# Side-chain changes in a minibinder against a fungal kinase-like domain

The target was a kinase-like domain-containing protein from Sordariomycetes.

Target sequence: MNLPSKKSILKSVSTGLAELHDTNIIHTDIKPSNILIDYEEVSEGDPAVTQVRISDLEDSVLLPPGSSIGGCLCGNELWQSPESWERAKQNTSSDIYSLAIVSIYVMLDDMILHAGEAELSGDIAWWHVLRRHISYFGDEEGFRGLLDHIGRESPFHECLIAVAADFDPERPRKPFALWHYVNPDFRDLIEKMARLDPKKRITAREALHHPWFQRGERAS

Starting binder sequence: MASFNFYNFSLSDDELRRIIERQIEALERLIKELKDPEIARAARRRLRRIKRRFKRSNGHDLKEILPFAWALWQFARRHADELIDD

Co-folded model of the target and the binder:
């Protein structure tokens, strides 16, 4: 799939999400399998996207949902915001975070929260996934905002602190802002969508007005 | 822009032990809310293993306990929440 089709898909998903959020509906399960794409072949091997829809159907069947601490991550955790791990702490900005992760997958063919088969099959797969959230998007202000959002009463609050303390010079953070091979406008868009502090994330409508959606295809 | 440098951020062993102790206490309270005896029994066995590892652990080993405690917490909370959603 070429760049114009990928951007068109993301624009359509973002528009659909904006419409849901305008009515105060939280999807809670934004992931690739819930994005339905229709296309027509305009030329040999070059399909044109004709429709993109966000499905309300959930595919939780791939792994027993939360039934085994012994290492099965449900596929949803590879796309969810960190606050979604505290189910009652989600809001519409949680969908925006998930859309950012999906957007990285669409544009870069990279499931960035996928820790690797050995790590995901072990008892501590959750730690490895959470570590990636903080590695890529965890600046100090955003991390503090996430902690405030989760609240000190939750065991997750201290878990977040312990994960943050696990970085060292031999295994440092890999901030997404420093992924220089990624288009700068796209990097900036994702950074604004994937801030760890849920209150600081842009909305779907703000994302649609971002320069990356407005000028990425122009010859300039 | 300012970025938080986590490789210069660390917890002392005492701080980490206090975090794990609070996690264990939270688990004990949550497991008592479980209504299914088989689920509660399984959760208590896993908590006992976590406690034993905690008693023997120091330094780097302490950090490894938190993921197991968190995984157990999510397991137990899921089963408690199923009874609350009616």
């Amino acid at each position: 799939m070429n760049l114009p089709s990928k951007k068109s898909i993301l624009k359509s998903v973002s528009t659909g999400l904006a419409e849901l959020h305008d009515t105060n509906i939280i999807h809670t399960d934004i992931k690739p399998s819930n994005i339905l794409i229709d296309y027509e072949e305009v030329s040999e091997g070059d399909p044109a996207v004709t429709q993109v829809r966000i499905s309300d159907l959930e595919d939780s069947v791939l792994l027993p949902p939360g039934s085994s601490i012994g290492g099965c991550l449900c596929g949803n955790e590879l796309w969810q915001s960190p606050e979604s791990w505290e189910r009652a702490k989600q809001n519409t900005s949680s969908d925006i975070y998930s859309l950012a992760i999906v957007s990285i997958y669409v544009m870069l063919d990279d499931m960035i929260l996928h820790a690797g088969e050995a790590e995901l099959s072990g008892d501590i797969a959750w730690w490895h996934v959470l570590r990636r959230h903080i590695s890529y998007f965890g600046d100090e202000e955003g991390f503090r905002g996430l902690l405030d959002h989760i609240g000190r009463e939750s065991p997750f609050h201290e878990c977040l602190i312990a994960v943050a303390a696990d970085f060292d010079p031999e295994r440092p953070r890999k901030p997404f802002a420093l992924w220089h091979y990624v288009n700068p406008d796209f990097r900036d868009l994702i950074e604004k969508m994937a801030r760890l502090d849920p209150k600081k994330r842009i909305t779907a409508r703000e994302a649609l007005h971002h320069p990356w959606f407005q000028r990425g295809e122009r010859a300039s | 822009m300012a970025s938080f440098n986590f490789y210069n951020f660390s917890l002392s062993d005492d701080e980490l032990r206090r975090i794990i102790e609070r996690q264990i206490e939270a688990l004990e309270r949550l497991i008592k809310e479980l209504k299914d005896p088989e689920i509660a029994r399984a959760a208590r066995r896993r908590l006992r293993r976590i406690k034993r590892r905690f008693k023997r652990s120091n330094g780097h080993d302490l950090k490894e306990i938190l993921p197991f405690a968190w995984a157990l917490w999510q397991f137990a909370r899921r089963h408690a929440d199923e009874l609350i959603d009616d």

Every structure and effect on binding described here was computed, with outcomes judged by an interface score and not by experiment.

## 1. Binder position 8

With glycine in place of Asn8, in a loop, the design scored about the same as the starting binder, which remained the incumbent. Neither could be placed reliably on the target, so there were no contacts to compare.

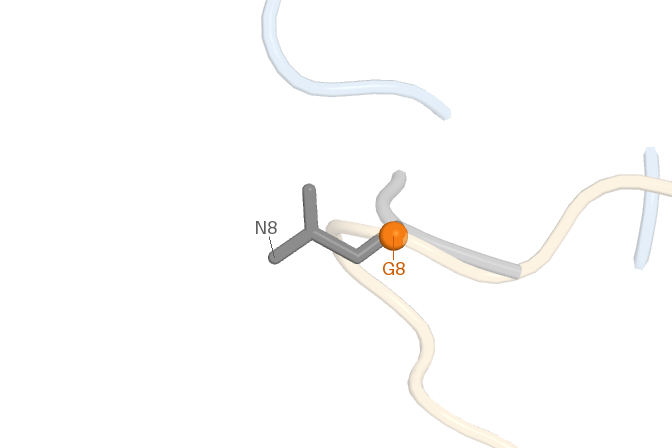
Glycine (orange) in place of Asn8 (gray), with no target residue near enough to appear in the blue used for the target in these close-ups. Dashes in these pictures mark polar contacts in a single prediction; some don't hold up in repeat predictions, and the text doesn't count them.

## 2. Binder positions 67 and 78

Arginine in place of Pro67 and leucine in place of Arg78, both in helix 3, left the score essentially level and were not retained. Proline often disturbs a helix, but removing it in this combination still gave no dependable binding geometry.

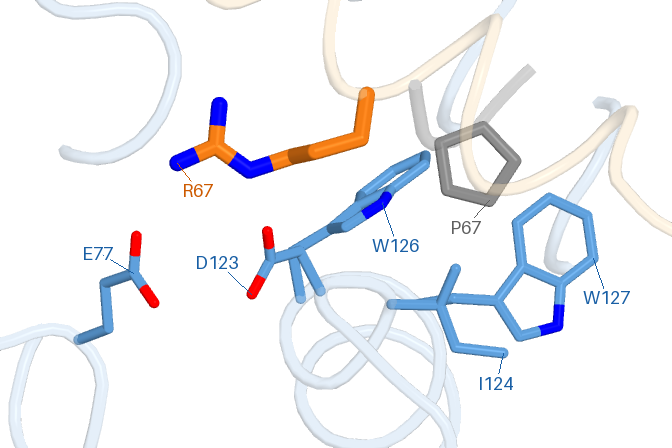
Arginine in place of Pro67, with target Glu77, Asp123, Ile124, Trp126 and Trp127.

## 3. Binder positions 26 and 68

Tyrosine in place of Ala26 (helix 1) and of Phe68 (helix 3) gave a design superior by the score, which became the incumbent. A credible complex now emerged, with Tyr26 against target Pro155 and Tyr68 against target Asp123 and Ile124. Aromatic rings stack well on proline, and tyrosine's hydroxyl suits a partly polar surface. Either change, or both, may have settled the binder.

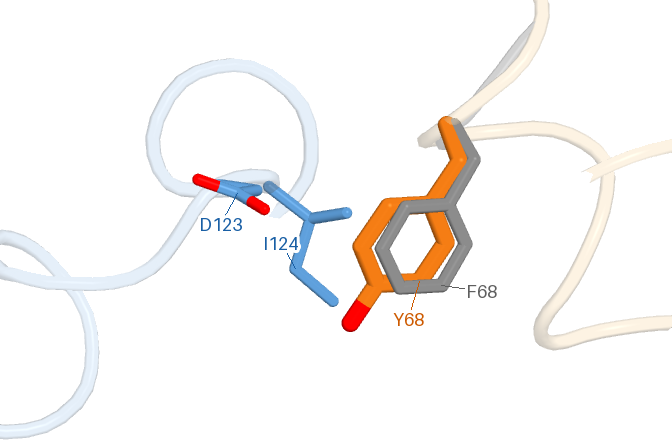
Tyrosine in place of Phe68, beside target Asp123 and Ile124.

## 4. Binder position 67

Glutamine in place of Pro67, in helix 3, proved superior by the score and was carried forward. It preserved proline's contacts with target Ile124 and Trp127 and added a hydrogen bond from its backbone to target Trp126. Elsewhere, binder Lys63 met target Trp127, and binder Arg77 hydrogen-bonded to the backbone of target Trp85. Restoring the backbone NH that proline lacks may have helped, though this was evidently insufficient when arginine was tried before the tyrosines were present.

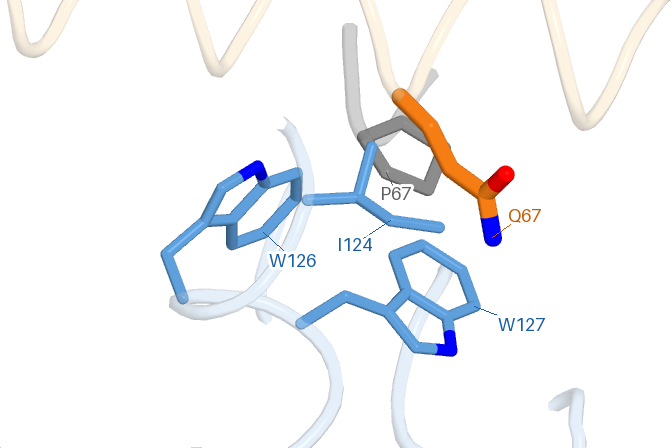
Glutamine in place of Pro67, with target Ile124, Trp126 and Trp127.

## 5. Binder position 81

Glutamate in place of Asp81, in helix 3, was about equivalent by the score, and the incumbent stood. Aspartate had only grazed target Arg87, whereas the longer glutamate lay against it and formed a salt bridge. Binder Arg77, however, lost its hydrogen bond to target Trp85, which may have cancelled the gain.

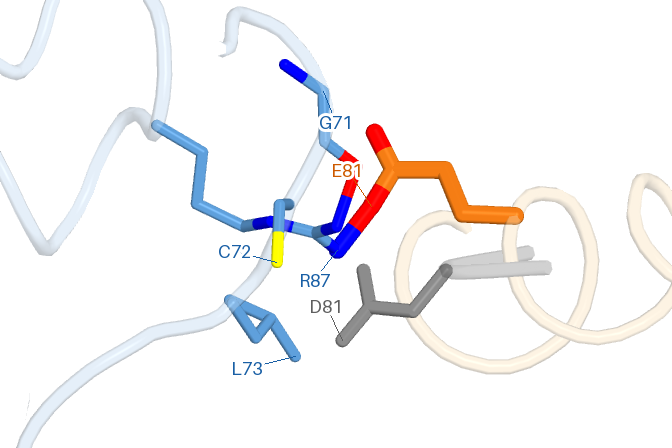
Glutamate in place of Asp81, near target Gly71, Cys72, Leu73 and Arg87.

## 6. Binder positions 23 and 79

Leucine in place of Gln23 (helix 1), with tyrosine in place of His79 (helix 3), was far inferior by the score and was discarded. Leucine still touched target Pro155 but could not reproduce glutamine's hydrogen bond to its backbone, and binder Arg22 lost contact with target Glu158. Position 79 made no lasting contact in either form, so the missing bond was the likelier cause.

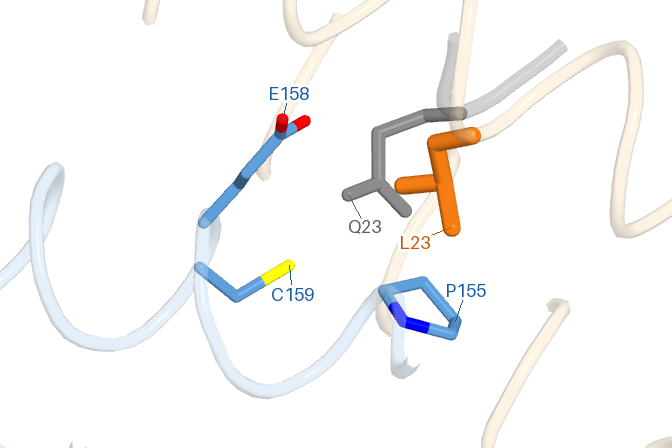
Leucine in place of Gln23, with target Pro155, Glu158 and Cys159.

## 7. Binder position 71

Isoleucine in place of Ala71, in helix 3, made the design greatly inferior by the score, and alanine was kept. Alanine had brushed target Asp123 and Trp126; isoleucine instead brushed target Gly70 as the binder moved. Binder Glu64 came close to the like-charged target Asp123, and binder Arg77 lost its bond to target Trp85, although binder Trp70 gained contact there. The β-branched side chain probably fitted poorly in the original arrangement.

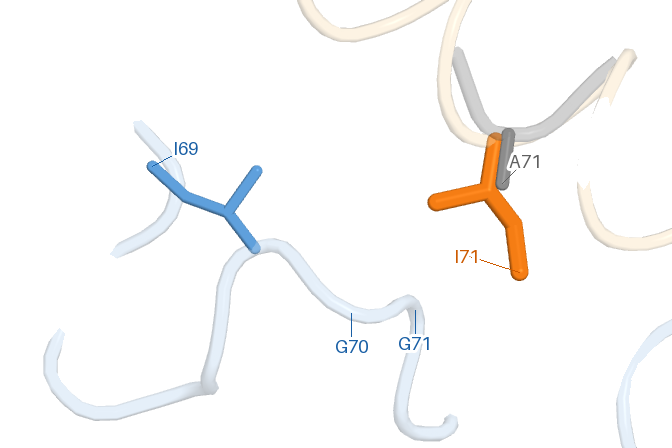
Isoleucine in place of Ala71, with target Ile69, Gly70 and Gly71 and the old binder laid onto the new pose.

## 8. Binder position 7

A design with tryptophan in place of Tyr7, a loop residue, was superior by the score and became the incumbent. The contacts did not explain this. Neither ring engaged the target consistently, and the binder lost both the Gln74 contact with target Trp126 and the Arg77 bond to target Trp85.

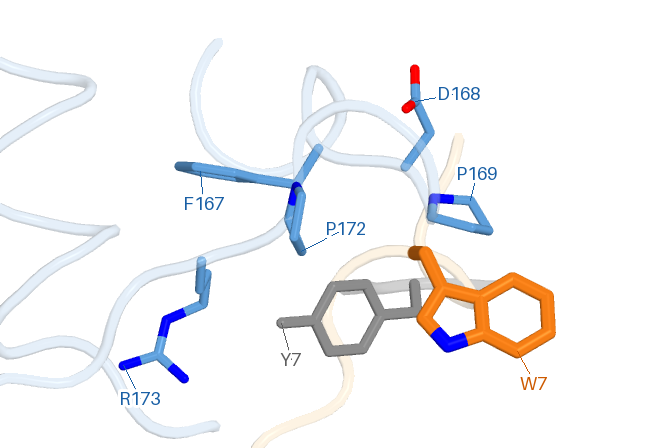
Tryptophan in place of Tyr7, near target Phe167, Asp168, Pro169, Pro172 and Arg173.

## 9. Binder positions 6 and 23

Tyrosine in place of Phe6 (loop) and phenylalanine in place of Gln23 (helix 1) were together far inferior by the score, and neither was kept. Position 6 lost its contact with target Arg173. Phe23 lay against target Pro155, Phe156 and Cys159 but gave up the hydrogen bond to the Pro155 backbone. The binder shifted: its Trp73 moved from target Pro155 to Arg87, its Phe9 and Gln74 left target Ala164 and Trp85, and its Leu66 and Trp70 reached target Cys159 and Leu130. New hydrophobic contacts apparently did not offset the losses.

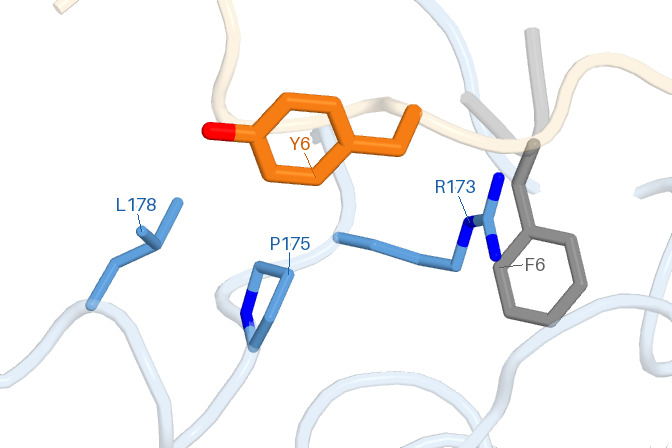
Tyrosine in place of Phe6, with target Arg173, Pro175 and Leu178 and the old binder laid onto the new pose.

## 10. Binder positions 71 and 81

Tyrosine in place of Ala71 and glutamate in place of Asp81, both in helix 3, yielded a design inferior by the score, so the incumbent remained. Tyrosine rested on target Asp123, as alanine had, and Glu81 again paired with target Arg87. Binder Arg77 gained a salt bridge to target Glu86, and binder Gln74 regained target Trp126. These gains did not explain the decline, but since Glu81 alone had been neutral earlier, tyrosine's bulk was the likelier liability.

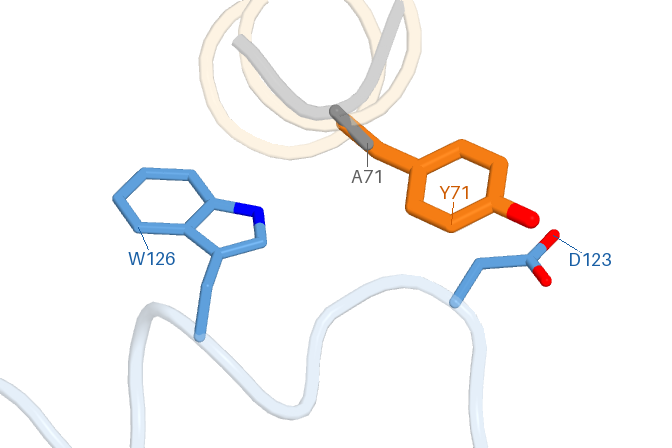
Tyrosine in place of Ala71, beside target Asp123 and Trp126.

## 11. Binder positions 67 and 73

With tyrosine in place of Gln67 and leucine in place of Trp73, both in helix 3, the design was far inferior by the score and was set aside. Tyr67 kept target Ile124 and Trp127 and hydrogen-bonded to the latter, but lost both its contact and its backbone bond with target Trp126. Leu73 touched target Phe156 as well as tryptophan's partner, Pro155. Binder Tyr68 left target Asp123, while binder Ala71, Gln74 and Arg77 gained contacts. Either change could have been responsible.

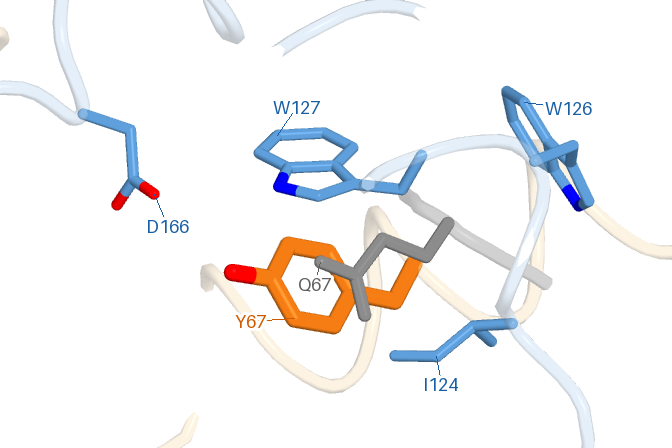
Tyrosine in place of Gln67, with target Ile124, Trp126, Trp127 and Asp166.

## 12. Binder positions 60 and 70

Arginine in place of His60 (loop) and glycine in place of Trp70 (helix 3) produced a design superior by the score, and both were adopted. Position 60 had no persistent contact before or after. Trp70 had lain against target Trp126, Pro155, Phe156 and Cys159, whereas glycine scarcely reached Trp126. The binder repositioned, its Trp73 gaining target Glu86 and Phe156 and its Gln67 losing side-on contact with target Trp126. Removing the large indole may have let helix 3 seat more favorably.

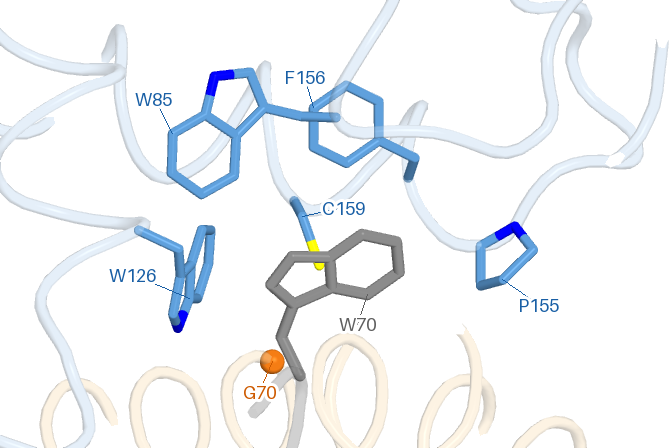
Glycine in place of Trp70, with target Trp85, Trp126, Pro155, Phe156 and Cys159.

## 13. Binder positions 7, 37 and 71

This trial combined phenylalanine in place of Trp7 (loop), arginine in place of Pro37 (helix 2) and glycine in place of Ala71 (helix 3). Superior by the score, it became the incumbent. Trp7 had by now come to rest on target Asp139, Phe143 and Arg173; phenylalanine kept these and added Ile134, Gly138 and Ala164, suggesting that the smaller ring fitted more deeply. Position 37 stayed out of steady contact, and Gly71 only skimmed target Asp123, on which alanine had rested, and Trp126. The three contributions could not be separated.

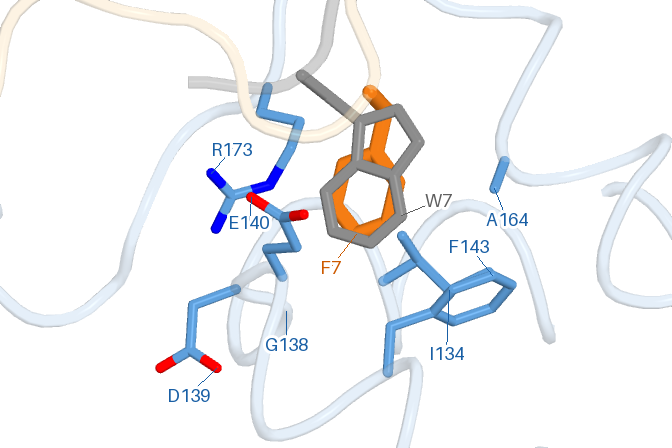
Phenylalanine in place of Trp7, among target Ile134, Gly138, Asp139, Glu140, Phe143, Ala164 and Arg173.

## 14. Binder positions 23, 78 and 82

Serine in place of Gln23 (helix 1), glutamate in place of Arg78 (helix 3) and methionine in place of Glu82 (loop) were far inferior by the score and were dropped. Serine lost both the contact and the hydrogen bond with target Pro155 and merely grazed target Cys159. Position 78 remained marginal to target Arg87, position 82 stayed unengaged, and binder Gln74 gained target Trp126. Serine was probably too short to substitute for glutamine, despite being polar.

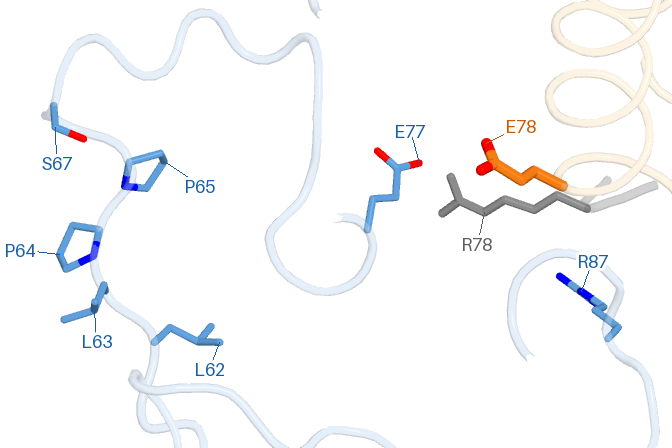
Glutamate in place of Arg78, near target Leu62, Leu63, Pro64, Pro65, Ser67, Glu77 and Arg87.

## 15. Binder positions 10, 66 and 79

Glutamate in place of Ser10 (loop), with tryptophan in place of Leu66 and proline in place of His79 (both helix 3), left the design far inferior by the score; none was kept. The complex could no longer be modelled with confidence. Previously, Ser10 had brushed target Ala165, Leu66 had rested on target Trp127, and His79 had no regular partner. Crowding at position 66 and disruption of the helix by proline were both plausible causes.

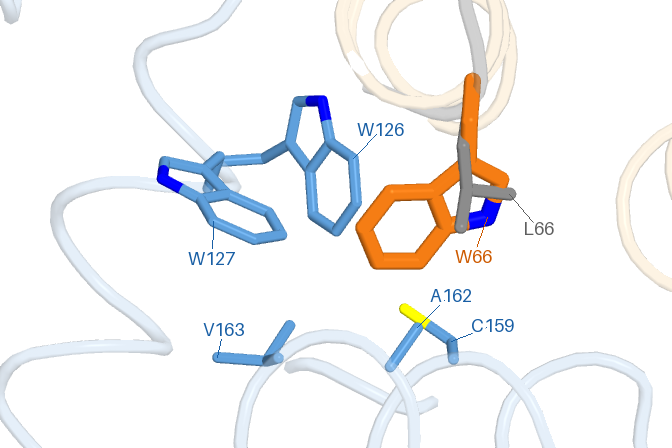
Tryptophan in place of Leu66, with target Trp126, Trp127, Cys159, Ala162 and Val163.

## 16. Binder positions 22 and 75

Methionine in place of Arg22 (helix 1) and of Phe75 (helix 3) was inferior by the score, leaving the incumbent unchanged. Met22 still lay along target Glu158 but, being uncharged, forfeited arginine's salt bridge. That was the likelier cost, although position 75, without stable target contacts, could have acted through the binder's fold.

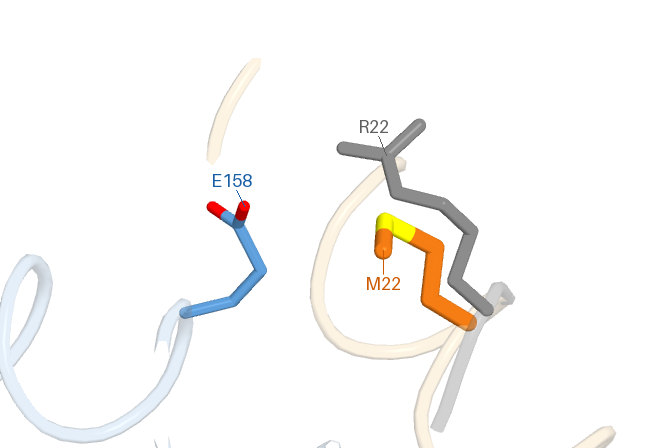
Methionine in place of Arg22, beside target Glu158.

## 17. Binder positions 63 and 67

Glutamine in place of Lys63 and tyrosine in place of Gln67, both in helix 3, proved far inferior by the score and were not adopted. Lysine had lain on target Trp127 and formed a salt bridge with target Asp166, despite the nearby positive charge of target Arg171; glutamine hardly reached Asp166. Tyr67 kept the existing contacts, including the backbone bond to target Trp126, and added hydrogen bonds to target Trp127 and Asp166. Binder Gln74 lost its bond to the backbone of target Trp85. Losing lysine probably mattered, but tyrosine had now appeared in two much poorer designs.

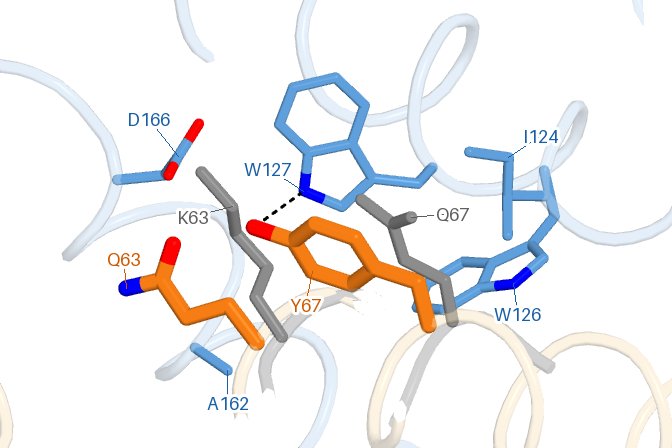
Tyrosine in place of Gln67 and glutamine in place of Lys63, with target Ile124, Trp126, Trp127, Ala162 and Asp166.

## 18. Binder positions 6 and 9

Glycine in place of Phe6 and histidine in place of Phe9, both loop residues, were superior by the score and were retained. Phe6 had only skirted target Glu140, and glycine skirted both Glu140 and Arg144. His9 gave up phenylalanine's contact with target Ile161 and only just reached Ala165. Binder Phe4, meanwhile, gained target Arg144. A more flexible, less bulky loop may have let Phe4 settle.

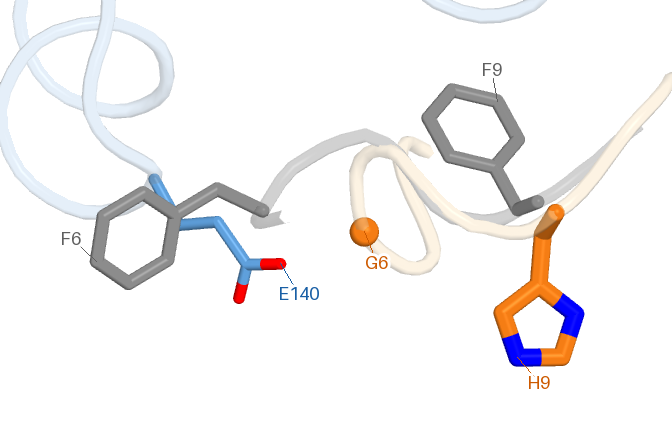
Glycine in place of Phe6 and histidine in place of Phe9, with target Glu140 and the old binder laid onto the new pose.

## The resulting design and what the predictions favored

The design from trial 18 was the best overall, far superior to the start by the score and with a confidently predicted interface. It differed from the start at Gly6, Phe7, His9, Tyr26, Arg37, Arg60, Gln67, Tyr68, Gly70 and Gly71.

Final binder sequence: MASFNGFNHSLSDDELRRIIERQIEYLERLIKELKDREIARAARRRLRRIKRRFKRSNGRDLKEILQYAGGLWQFARRHADELIDD

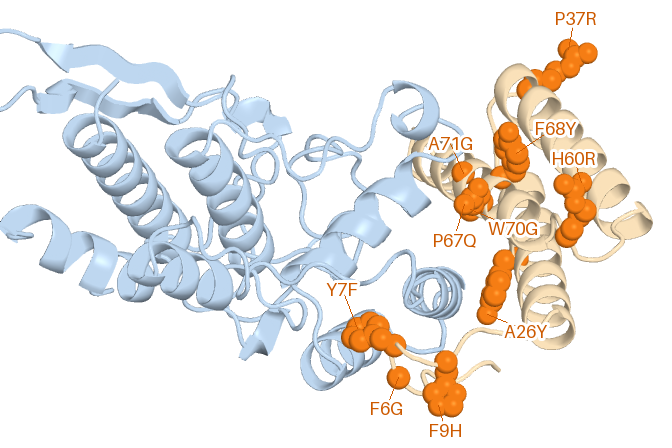
The final complex, with the target in pale blue, the binder in pale orange and the side chains that differ from the start as orange spheres.

In the binder's N-terminal loop, the predictions favored phenylalanines at positions 4 and 7, around target Phe143 and Ala164, with Leu11 on target Ala162 and Ala165. In helix 1, they favored a positive charge at 22 for target Glu158, glutamine at 23 to bond with the backbone of target Pro155, and tyrosine at 26 against that proline.

In helix 3, the favored arrangement placed Lys63, Leu66 and Gln67 around target Trp127, with the lysine paired to target Asp166, and Tyr68 on target Asp123 and Ile124. Binder Arg46, in helix 2, also paired with that aspartate. Glycines at 70 and 71 accompanied binder Trp73 on target Pro155 and Phe156, Gln74 bonded to target Trp85, and Asp81 paired with target Arg87.

The predictions argued against isoleucine at binder position 71 and, from combined changes only, against tyrosine at 67 or 71, replacing Gln23, neutralizing Arg22 or Lys63, and the combination that included Trp66 and Pro79. Overall, they favored preserving specific polar contacts and keeping positions 70 and 71 small over adding bulk for extra contacts.